# Changes to a minibinder against methionine–tRNA ligase

Target, methionine–tRNA ligase: MNFGDKMDINVKLEDFQKIDMRVGKIKEVKDIEGSKNLYHLIIDLGDKEYNSVAGIANAYKKEELIGKKVIVITNLEPRKIRGILSNCMILAAVDNDKISLLTIDKDLNVGSKIF

Starting binder: EPEPREISEEEYRRLVLEAEDQGINNILVILLRKLGLADVYMFKAVDASGRKVYVLAMKSRSGRYYTIAIPASLPWSEVVRRAFRAVEEVRRRR

Predicted structure:
């Protein structure tokens, strides 16, 4: 077997466990100057607020986002996007141009861990 | 299968803006950024033939810029394989 020709697409449990995913709650939704598709989201994770820049403005109005519980990755290296320091990634399912945010089925506290 | 193509800084910046404007986070990009380039972006586009592709925009550590388009019709595992291969190829270029 030639390992050089086969990339291992199976994920070890220990590698998955390095990704810190939590239930967050969107507290604020702000427009980003110069963009029609991006929102600046302020997301509460219990004892901290995080910033996310997400291309969901064509799929969601601000009113339906505020208070929504979402799934976020919290341990990514921060990146500046459109002048905003983004330090978490909100998760969505995408089918062509349709976007659906991941959420919890039964209610749980902000900050609950995803396994 | 195609290899990464070198592009100008201006073209790279345009591709980065496209990726940022789509704003759909992609876990694959996080993994690709660990492979030793200065930066990597990925976004979904339509090529000249009207076919859906994933476009990678890559910045090498030496400050050169590259792109590749991967057909979106491929199985996800093959998209991943080609993306990793493209980043590795650019990393080997001086």
């Amino acid at each position: 077997m030639n390992f050089g020709d086969k990339m291992d697409i199976n994920v070890k449990l220990e590698d998955f466990q390095k990704i810190d995913m939590r239930v967050g709650k969107i507290k604020e939704v702000k427009d980003i100057e110069g963009s029609k598709n991006l929102y600046h989201l302020i997301i509460d994770l219990g004892d901290k607020e995080y910033n996310s820049v997400a291309g969901i403005a064509n799929a969601y109005k601000k009113e339906e986002l505020i208070g929504k519980k979402v799934i976020v990755i919290t341990n990514l290296e921060p990146r500046k996007i459109r002048g905003i320091l983004s330090n978490c990634m909100i998760l969505a399912a995408v089918d062509n141009d349709k976007i659906s945010l991941l959420t919890i089925d039964k209610d749980l506290n902000v900050g609950s861990k995803i396994f | 299968e195609p290899e990464p193509r070198e592009i100008s800084e201006e073209e790279y910046r345009r591709l980065v803006l496209e990726a940022e404007d789509q704003g759909i986070n992609n876990i694959l990009v996080i993994l690709l950024r660990k492979l030793g380039l200065a930066d990597v972006y990925m976004f979904k586009a339509v090529d000249a033939s009207g076919r859906k592709v994933y476009v990678l925009a890559m910045k090498s550590r030496s400050g050169r810029y590259y792109t590749i388009a991967i057909p979106a019709s491929l199985p996800w595992s093959e998209v991943v394989r080609r993306a990793f291969r493209a980043v590795e190829e650019v990393r080997r270029r001086r």

The structures described here, and every verdict on whether a change strengthens, weakens or maintains binding, come from computation rather than measurement.

## D21E

With D21E, in the binder's first helix, computed binding goes up. Asp21 forms a salt bridge with target Arg82 and a backbone hydrogen bond with Asn37. Glu21 keeps the bridge, packs against target Ser35, and hydrogen-bonds to Ser35 and the Lys36 backbone. The extra methylene probably lets one carboxylate serve both the arginine and this polar loop. This becomes the working design.

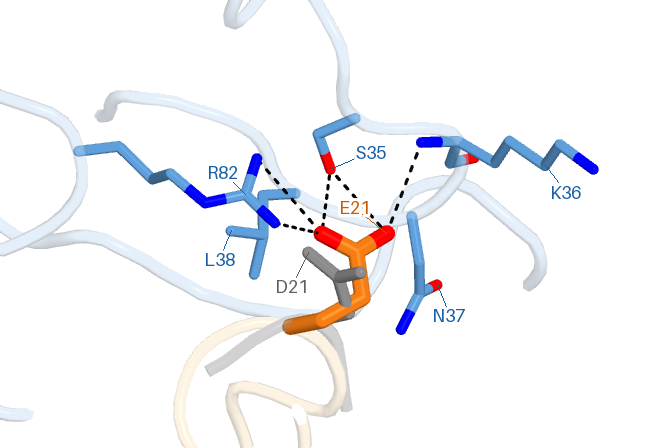
D21E beside target Ser35, Lys36, Asn37 and Arg82, with the old side chain gray, the new one orange and target residues blue. Only one of the repeated predictions is pictured each time, with dashes for its possible hydrogen bonds; only those that persist from model to model count as bonds in the text.

## N25T

N25T scores above the working design in silico and is carried forward. In the loop after the binder's first helix, both asparagine and threonine rest against target Met89, while binder Ile30 loses its contact with that residue. Threonine's methyl group may suit a nonpolar neighbour better than an amide does, though the contacts reveal no clear gain.

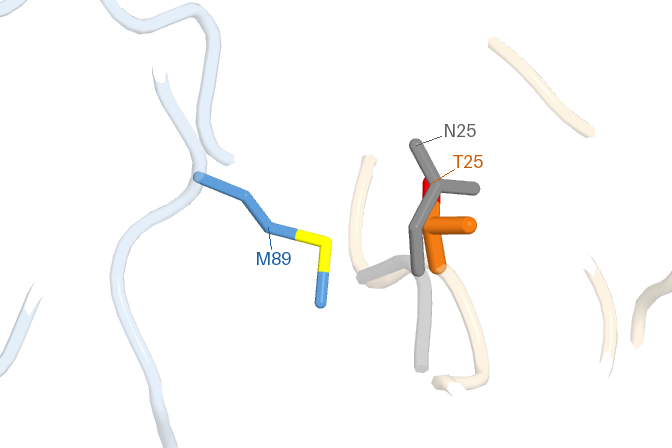
N25T beside target Met89.

## G23Y/R33P

Computed binding goes down with G23Y/R33P, and the pair is discarded. The binder's loop residue Gly23 makes a backbone-to-backbone hydrogen bond with target Gly55. Tyrosine trades this for packing against Val53, Ala54 and Ile81, and the binder shifts. In its second helix, Pro33 removes a like-charge approach to target Arg79, but also the packing there, and proline tends to disrupt helices. Either change could be responsible.

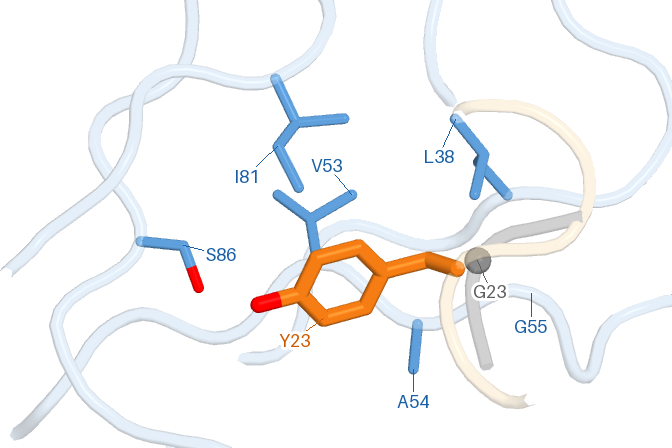
G23Y with target Val53, Ala54, Gly55 and Ile81.

## G23L/I24T

G23L/I24T underperforms the working design in silico. Binder Leu23 lies against target Leu38, Val53 and Ala54 but forfeits the Gly55 hydrogen bond, and binder Gln22 loses its bond to target Asn37. Thr24 gives up the faint contacts of isoleucine. Both replacements of Gly23 accompany a lost backbone bond, suggesting that glycine permits a close approach, although neither is tested alone.

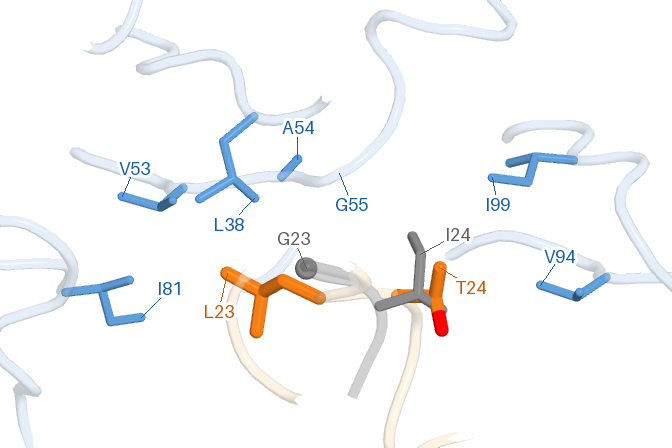
G23L/I24T with target Leu38, Val53, Ala54, Gly55 and Val94.

## L31F/K44R

The binder carrying L31F/K44R is more likely to bind, by the model, and becomes the working design. In its second helix, Leu31 has no persistent partner, whereas Phe31 reaches target Ile19. On its first strand, Lys44 only grazes target Asn96, whereas Arg44 packs against Val94. Binder Ile24 also settles against target Gly55, Ile56 and Ala92, while Thr25 leaves Met89. Broader nonpolar contact is a plausible cause, but the credit cannot be divided between the changes.

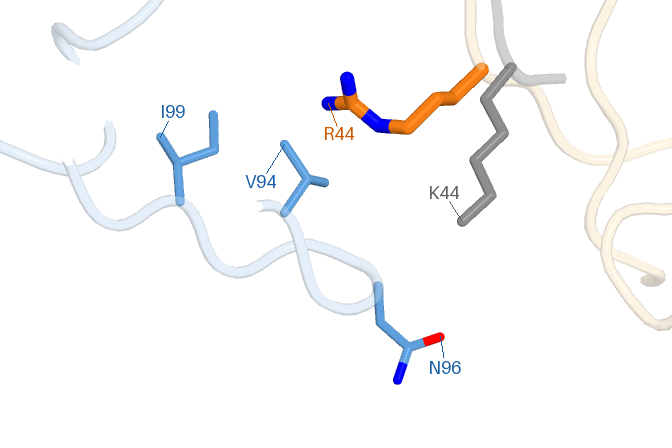
K44R with target Val94, Asn96 and Ile99.

## I24F

I24F lowers computed binding, so isoleucine stays. The ring retains this loop position's contacts with target Gly55, Ile56 and Ala92 and adds Ala54 and Ile90. However, binder Glu21 loses its hydrogen bonds to the target backbone at Lys36 and Asn37. The added bulk may pull the neighbouring polar contacts out of alignment.

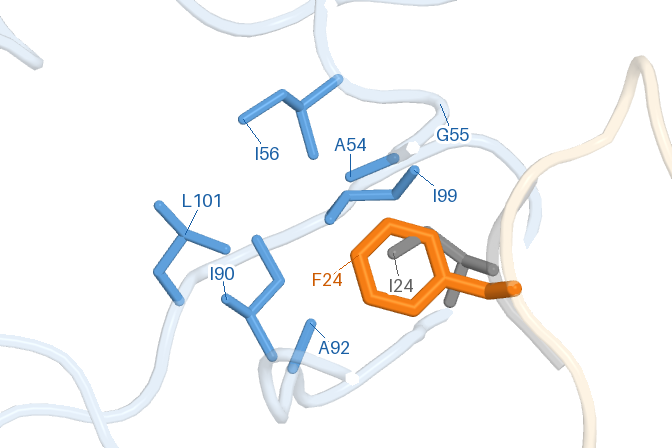
I24F with target Ala54, Gly55, Ile56, Ile90 and Ala92.

## E21T/Q22N

E21T/Q22N scores far below the working design in silico. The model can no longer place the binder reliably, so the new contacts are unknown. Threonine lacks the charge and reach with which binder Glu21 engages target Arg82 and the Ser35 loop, while binder Gln22 only brushes the target beforehand. Losing the glutamate is the likelier cause, though Asn22 may contribute.

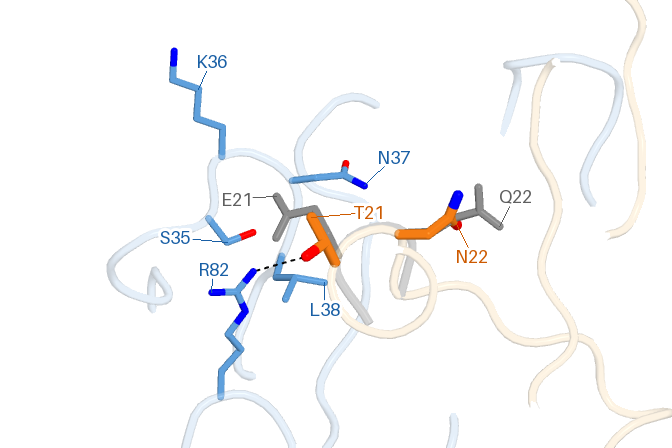
E21T/Q22N with target Ser35, Lys36, Asn37 and Arg82.

## E88F

Computed binding is essentially unchanged by E88F, which is not retained. In the binder's third helix, Glu88 skims target Phe3, while Phe88 packs against Met7. Binder Phe84 meanwhile loses Phe3, so the new nonpolar contact may simply offset a lost one.

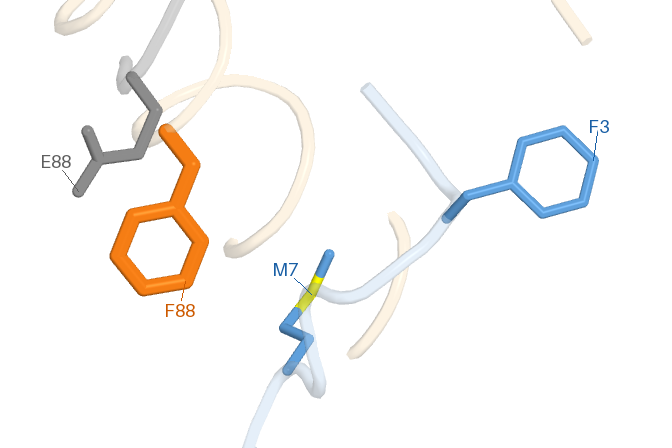
E88F with target Phe3 and Met7.

## D39N

D39N makes the binder less likely to bind, by the model. Asp39, on its first strand, forms a salt bridge with target Arg79; Asn39, similar in size but neutral, holds no lasting contact. Binder Glu21 also loses hydrogen bonds to the target backbone. The charge appears to matter, and aspartate stays.

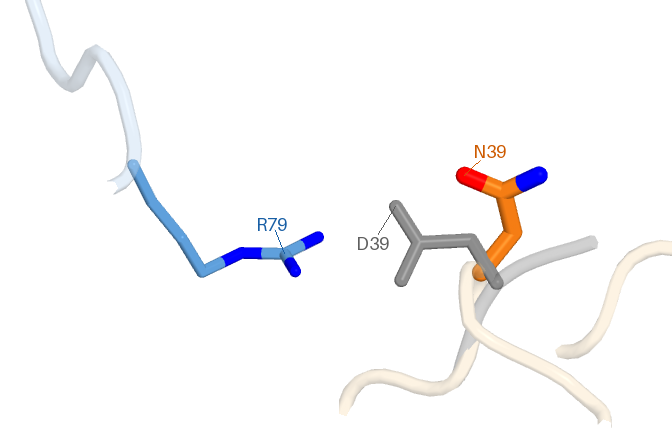
D39N beside target Arg79.

## R33S/F84R

Computed binding falls sharply with R33S/F84R, and no dependable complex emerges. Before the changes, binder Phe84, in the third helix, covers target Met1, Phe3 and Met7, a greasy patch ill suited to a charged arginine. Serine removes the charge of binder Arg33 beside target Arg79, along with its packing. The two effects cannot be separated.

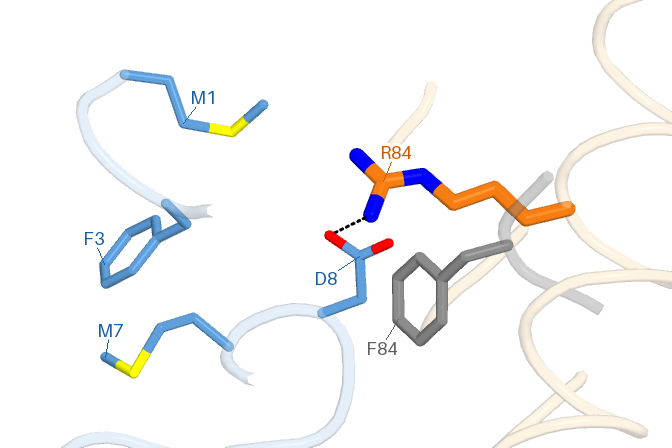
F84R with target Met1, Phe3, Met7 and Asp8.

## E20G/R33N

E20G/R33N underperforms in silico and is dropped. Glu20, in the binder's first helix, packs against target Ile81, which glycine scarcely reaches, and Asn33 loses touch with target Arg79. Binder Glu21 also releases target Ser35 and Lys36, perhaps because glycine loosens the helix. Removing the apparent repulsion at Arg33 has not helped in any pairing, though a second change always clouds the comparison.

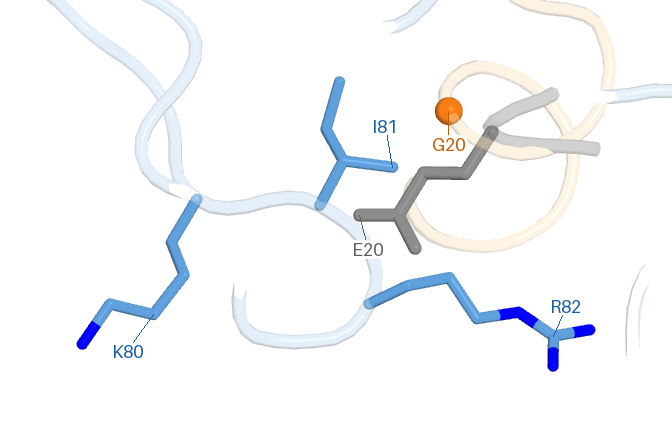
E20G with target Lys80, Ile81 and Arg82.

## F31N

F31N scores far below the working design in the model. The small, polar asparagine abandons target Ile19, and binder Glu20, Glu21 and Ile24 lose contacts too. This single change suggests that nonpolar bulk at binder position 31 helps seat the wider interface, although it does not show how much of the earlier gain came from L31F.

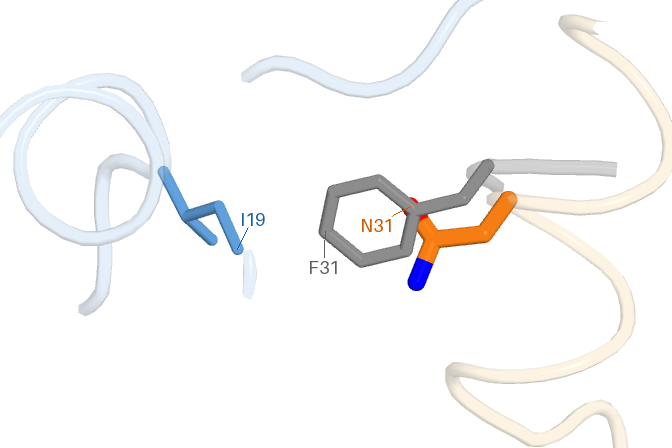
F31N beside target Ile19.

## E21Y

With E21Y, computed binding drops steeply, and the binder's placement becomes uncertain. Tyrosine can form hydrogen bonds, but it cannot replace the salt bridge to target Arg82, and its ring may crowd the Ser35 loop. Glu21 stays.

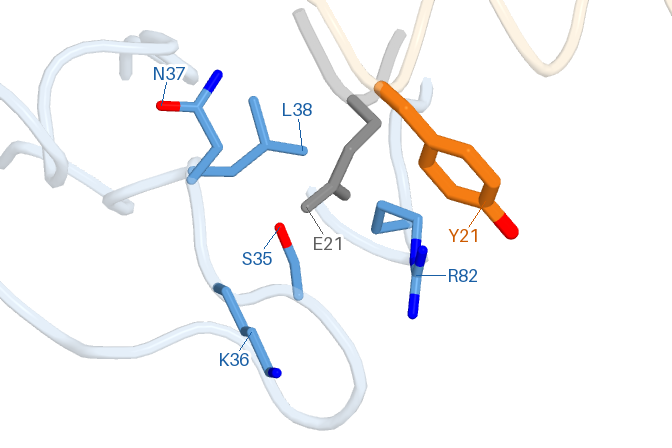
E21Y with target Ser35, Lys36, Asn37 and Arg82.

## E21L

The E21L binder is much less likely to bind, by the model. Leucine still lies against target Arg82, but the salt bridge and the hydrogen bonds to Ser35, Lys36 and Asn37 all disappear. Since leucine is close to glutamate in size, filling the space seems insufficient without the carboxylate.

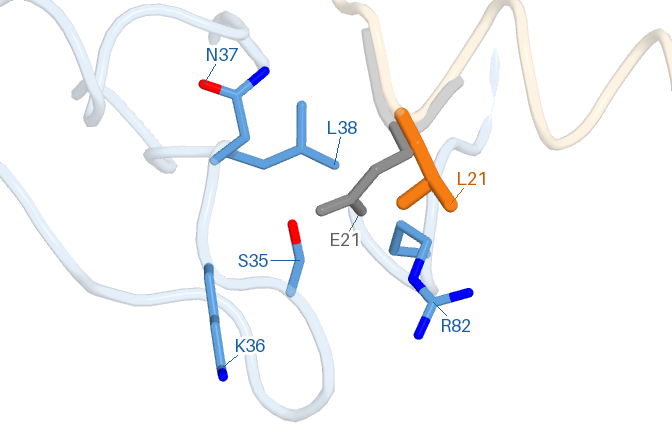
E21L with target Ser35, Lys36, Asn37 and Arg82.

## E20F

E20F scores below the working design in silico. Phenylalanine packs against target Ile81 as glutamate does, but neighbouring binder Glu21 loses contacts with target Ser35, Lys36 and Asn37. As with the glycine variant, altering position 20 accompanies a disturbed Glu21 network, which may explain the decline.

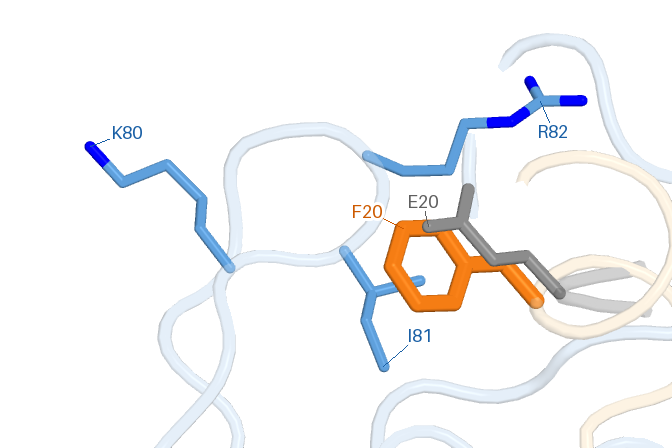
E20F with target Lys80, Ile81 and Arg82.

## I30P/E88D

Computed binding goes down greatly with I30P/E88D. Binder Pro30 keeps isoleucine's contact with target Leu76 and adds Met89, while Asp88 loses only a marginal touch on target Phe3. These contacts do not explain so large a fall. Proline, lacking a backbone NH, may distort the binder's second helix, but its effect is not isolated.

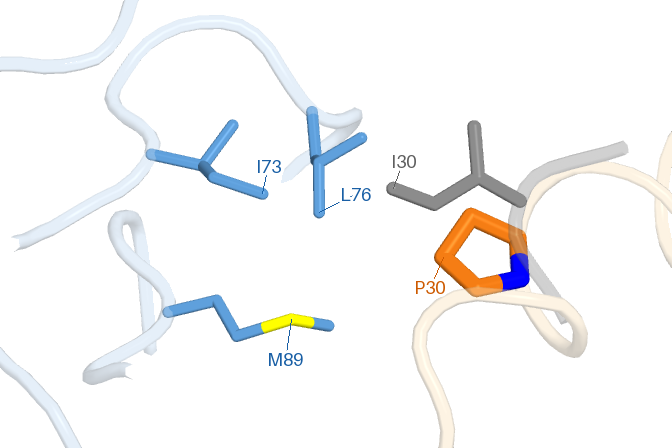
I30P with target Ile73, Leu76 and Met89.

## E21D/I24Q

E21D/I24Q underperforms by a wide margin in silico. Binder Asp21 still engages target Arg82, Ser35 and Asn37, but not Lys36. The polar Gln24 leaves target Gly55, Ile56 and Ala92 for Met89, and binder Gly23 loses its backbone bond to Gly55. Aspartate is already known to score below glutamate here, and displacement of the loop probably adds to the cost.

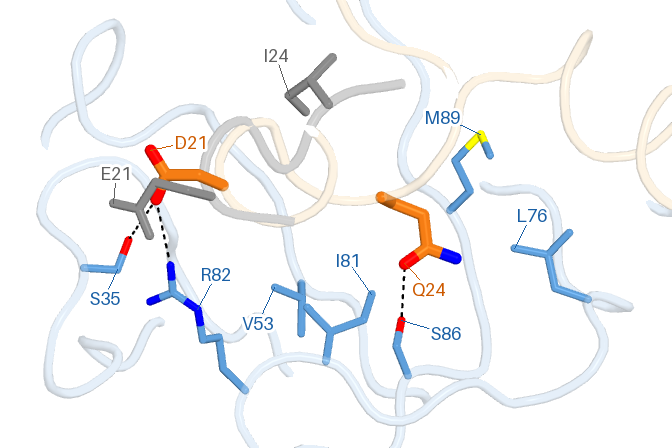
E21D/I24Q, with the old binder laid onto the new pose, near target Ser35, Val53, Arg82 and Met89.

## I27K

By the model, I27K leaves the binder far less likely to bind. Ile27, in its second helix, lightly touches target Ile73, Met89 and Leu91. Lysine packs against Ile73 and Leu91 but brings a charge into nonpolar surroundings, and binder Glu20, Ile24 and Phe84 lose contacts. The cost of stripping water from that charge probably outweighs the closer fit.

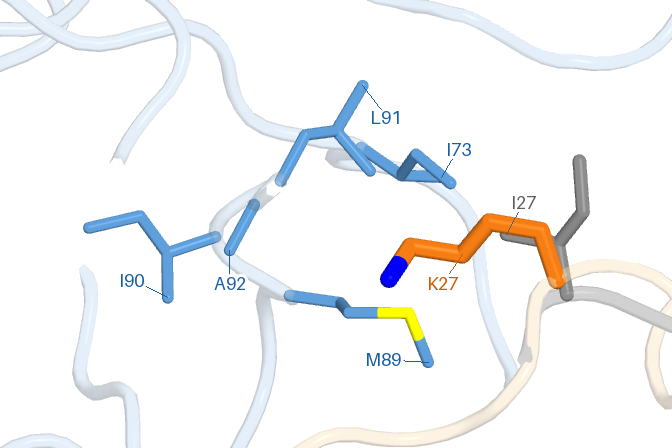
I27K with target Ile73, Met89 and Leu91.

## K34M/Y41F

K34M/Y41F outperforms the working design in silico, and both changes are kept. In the binder's second helix, Lys34 has no stable partner, whereas Met34 packs against target Asp15. On the first strand, Phe41 replaces tyrosine's hydrogen bond to target Arg79 with packing against that residue. Binder Glu21 exchanges some loop contacts for target Leu38, Thr25 regains Met89, and Ile30 reaches Ile19. Better packing may underlie the gain, but neither change can be credited alone.

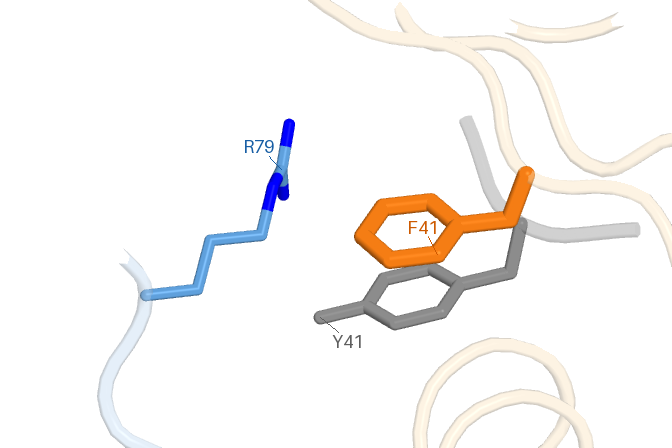
Y41F beside target Arg79.

## The resulting binder

The best design overall carries D21E/N25T/L31F/K34M/Y41F/K44R. It scores far above the starting binder in silico, and its interface is predicted with confidence.

Final binder: EPEPREISEEEYRRLVLEAEEQGITNILVIFLRMLGLADVFMFRAVDASGRKVYVLAMKSRSGRYYTIAIPASLPWSEVVRRAFRAVEEVRRRR

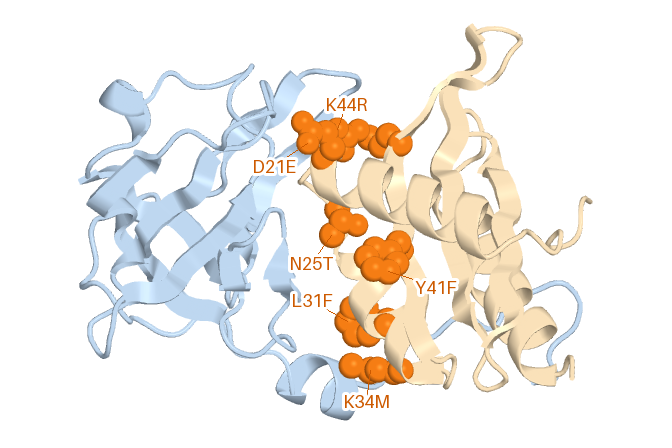
The whole final complex, with the target pale blue, the binder pale orange and side chains that differ from the start as orange spheres.

## What this target asks of a binder

The predictions favor acidic partners for two target arginines: binder Glu21 for Arg82, with the reach to engage the Ser35 loop, and binder Asp39 for Arg79. Binder Glu20 is best left against target Ile81. In the adjoining binder loop, they favor Gly23 for the backbone bond to target Gly55, a moderately sized nonpolar Ile24 against Gly55 and Ile56, and Thr25 against Met89.

They also favor a nonpolar face on the binder's second helix, with Ile27 against target Ile73, Ile30 against Ile19 and Leu76, and Phe31 against Val11, Asp15, Phe16 and Ile19. Binder Met34, Phe41 and Arg44 add packing, and Phe84 covers the target's nonpolar N-terminal stretch, although the evidence for these comes only from paired changes.

The changes to avoid, by the model, are removing the acids at binder positions 21 and 39, placing polar or charged groups at 27 or 31, and adding an aromatic ring at 20 or 24. Replacing Gly23 or putting proline in the second helix also looks unfavorable, with less certainty. New packing is not expected to help when it costs the hydrogen bonds around binder Glu21 and Gly23 without gains elsewhere in the interface.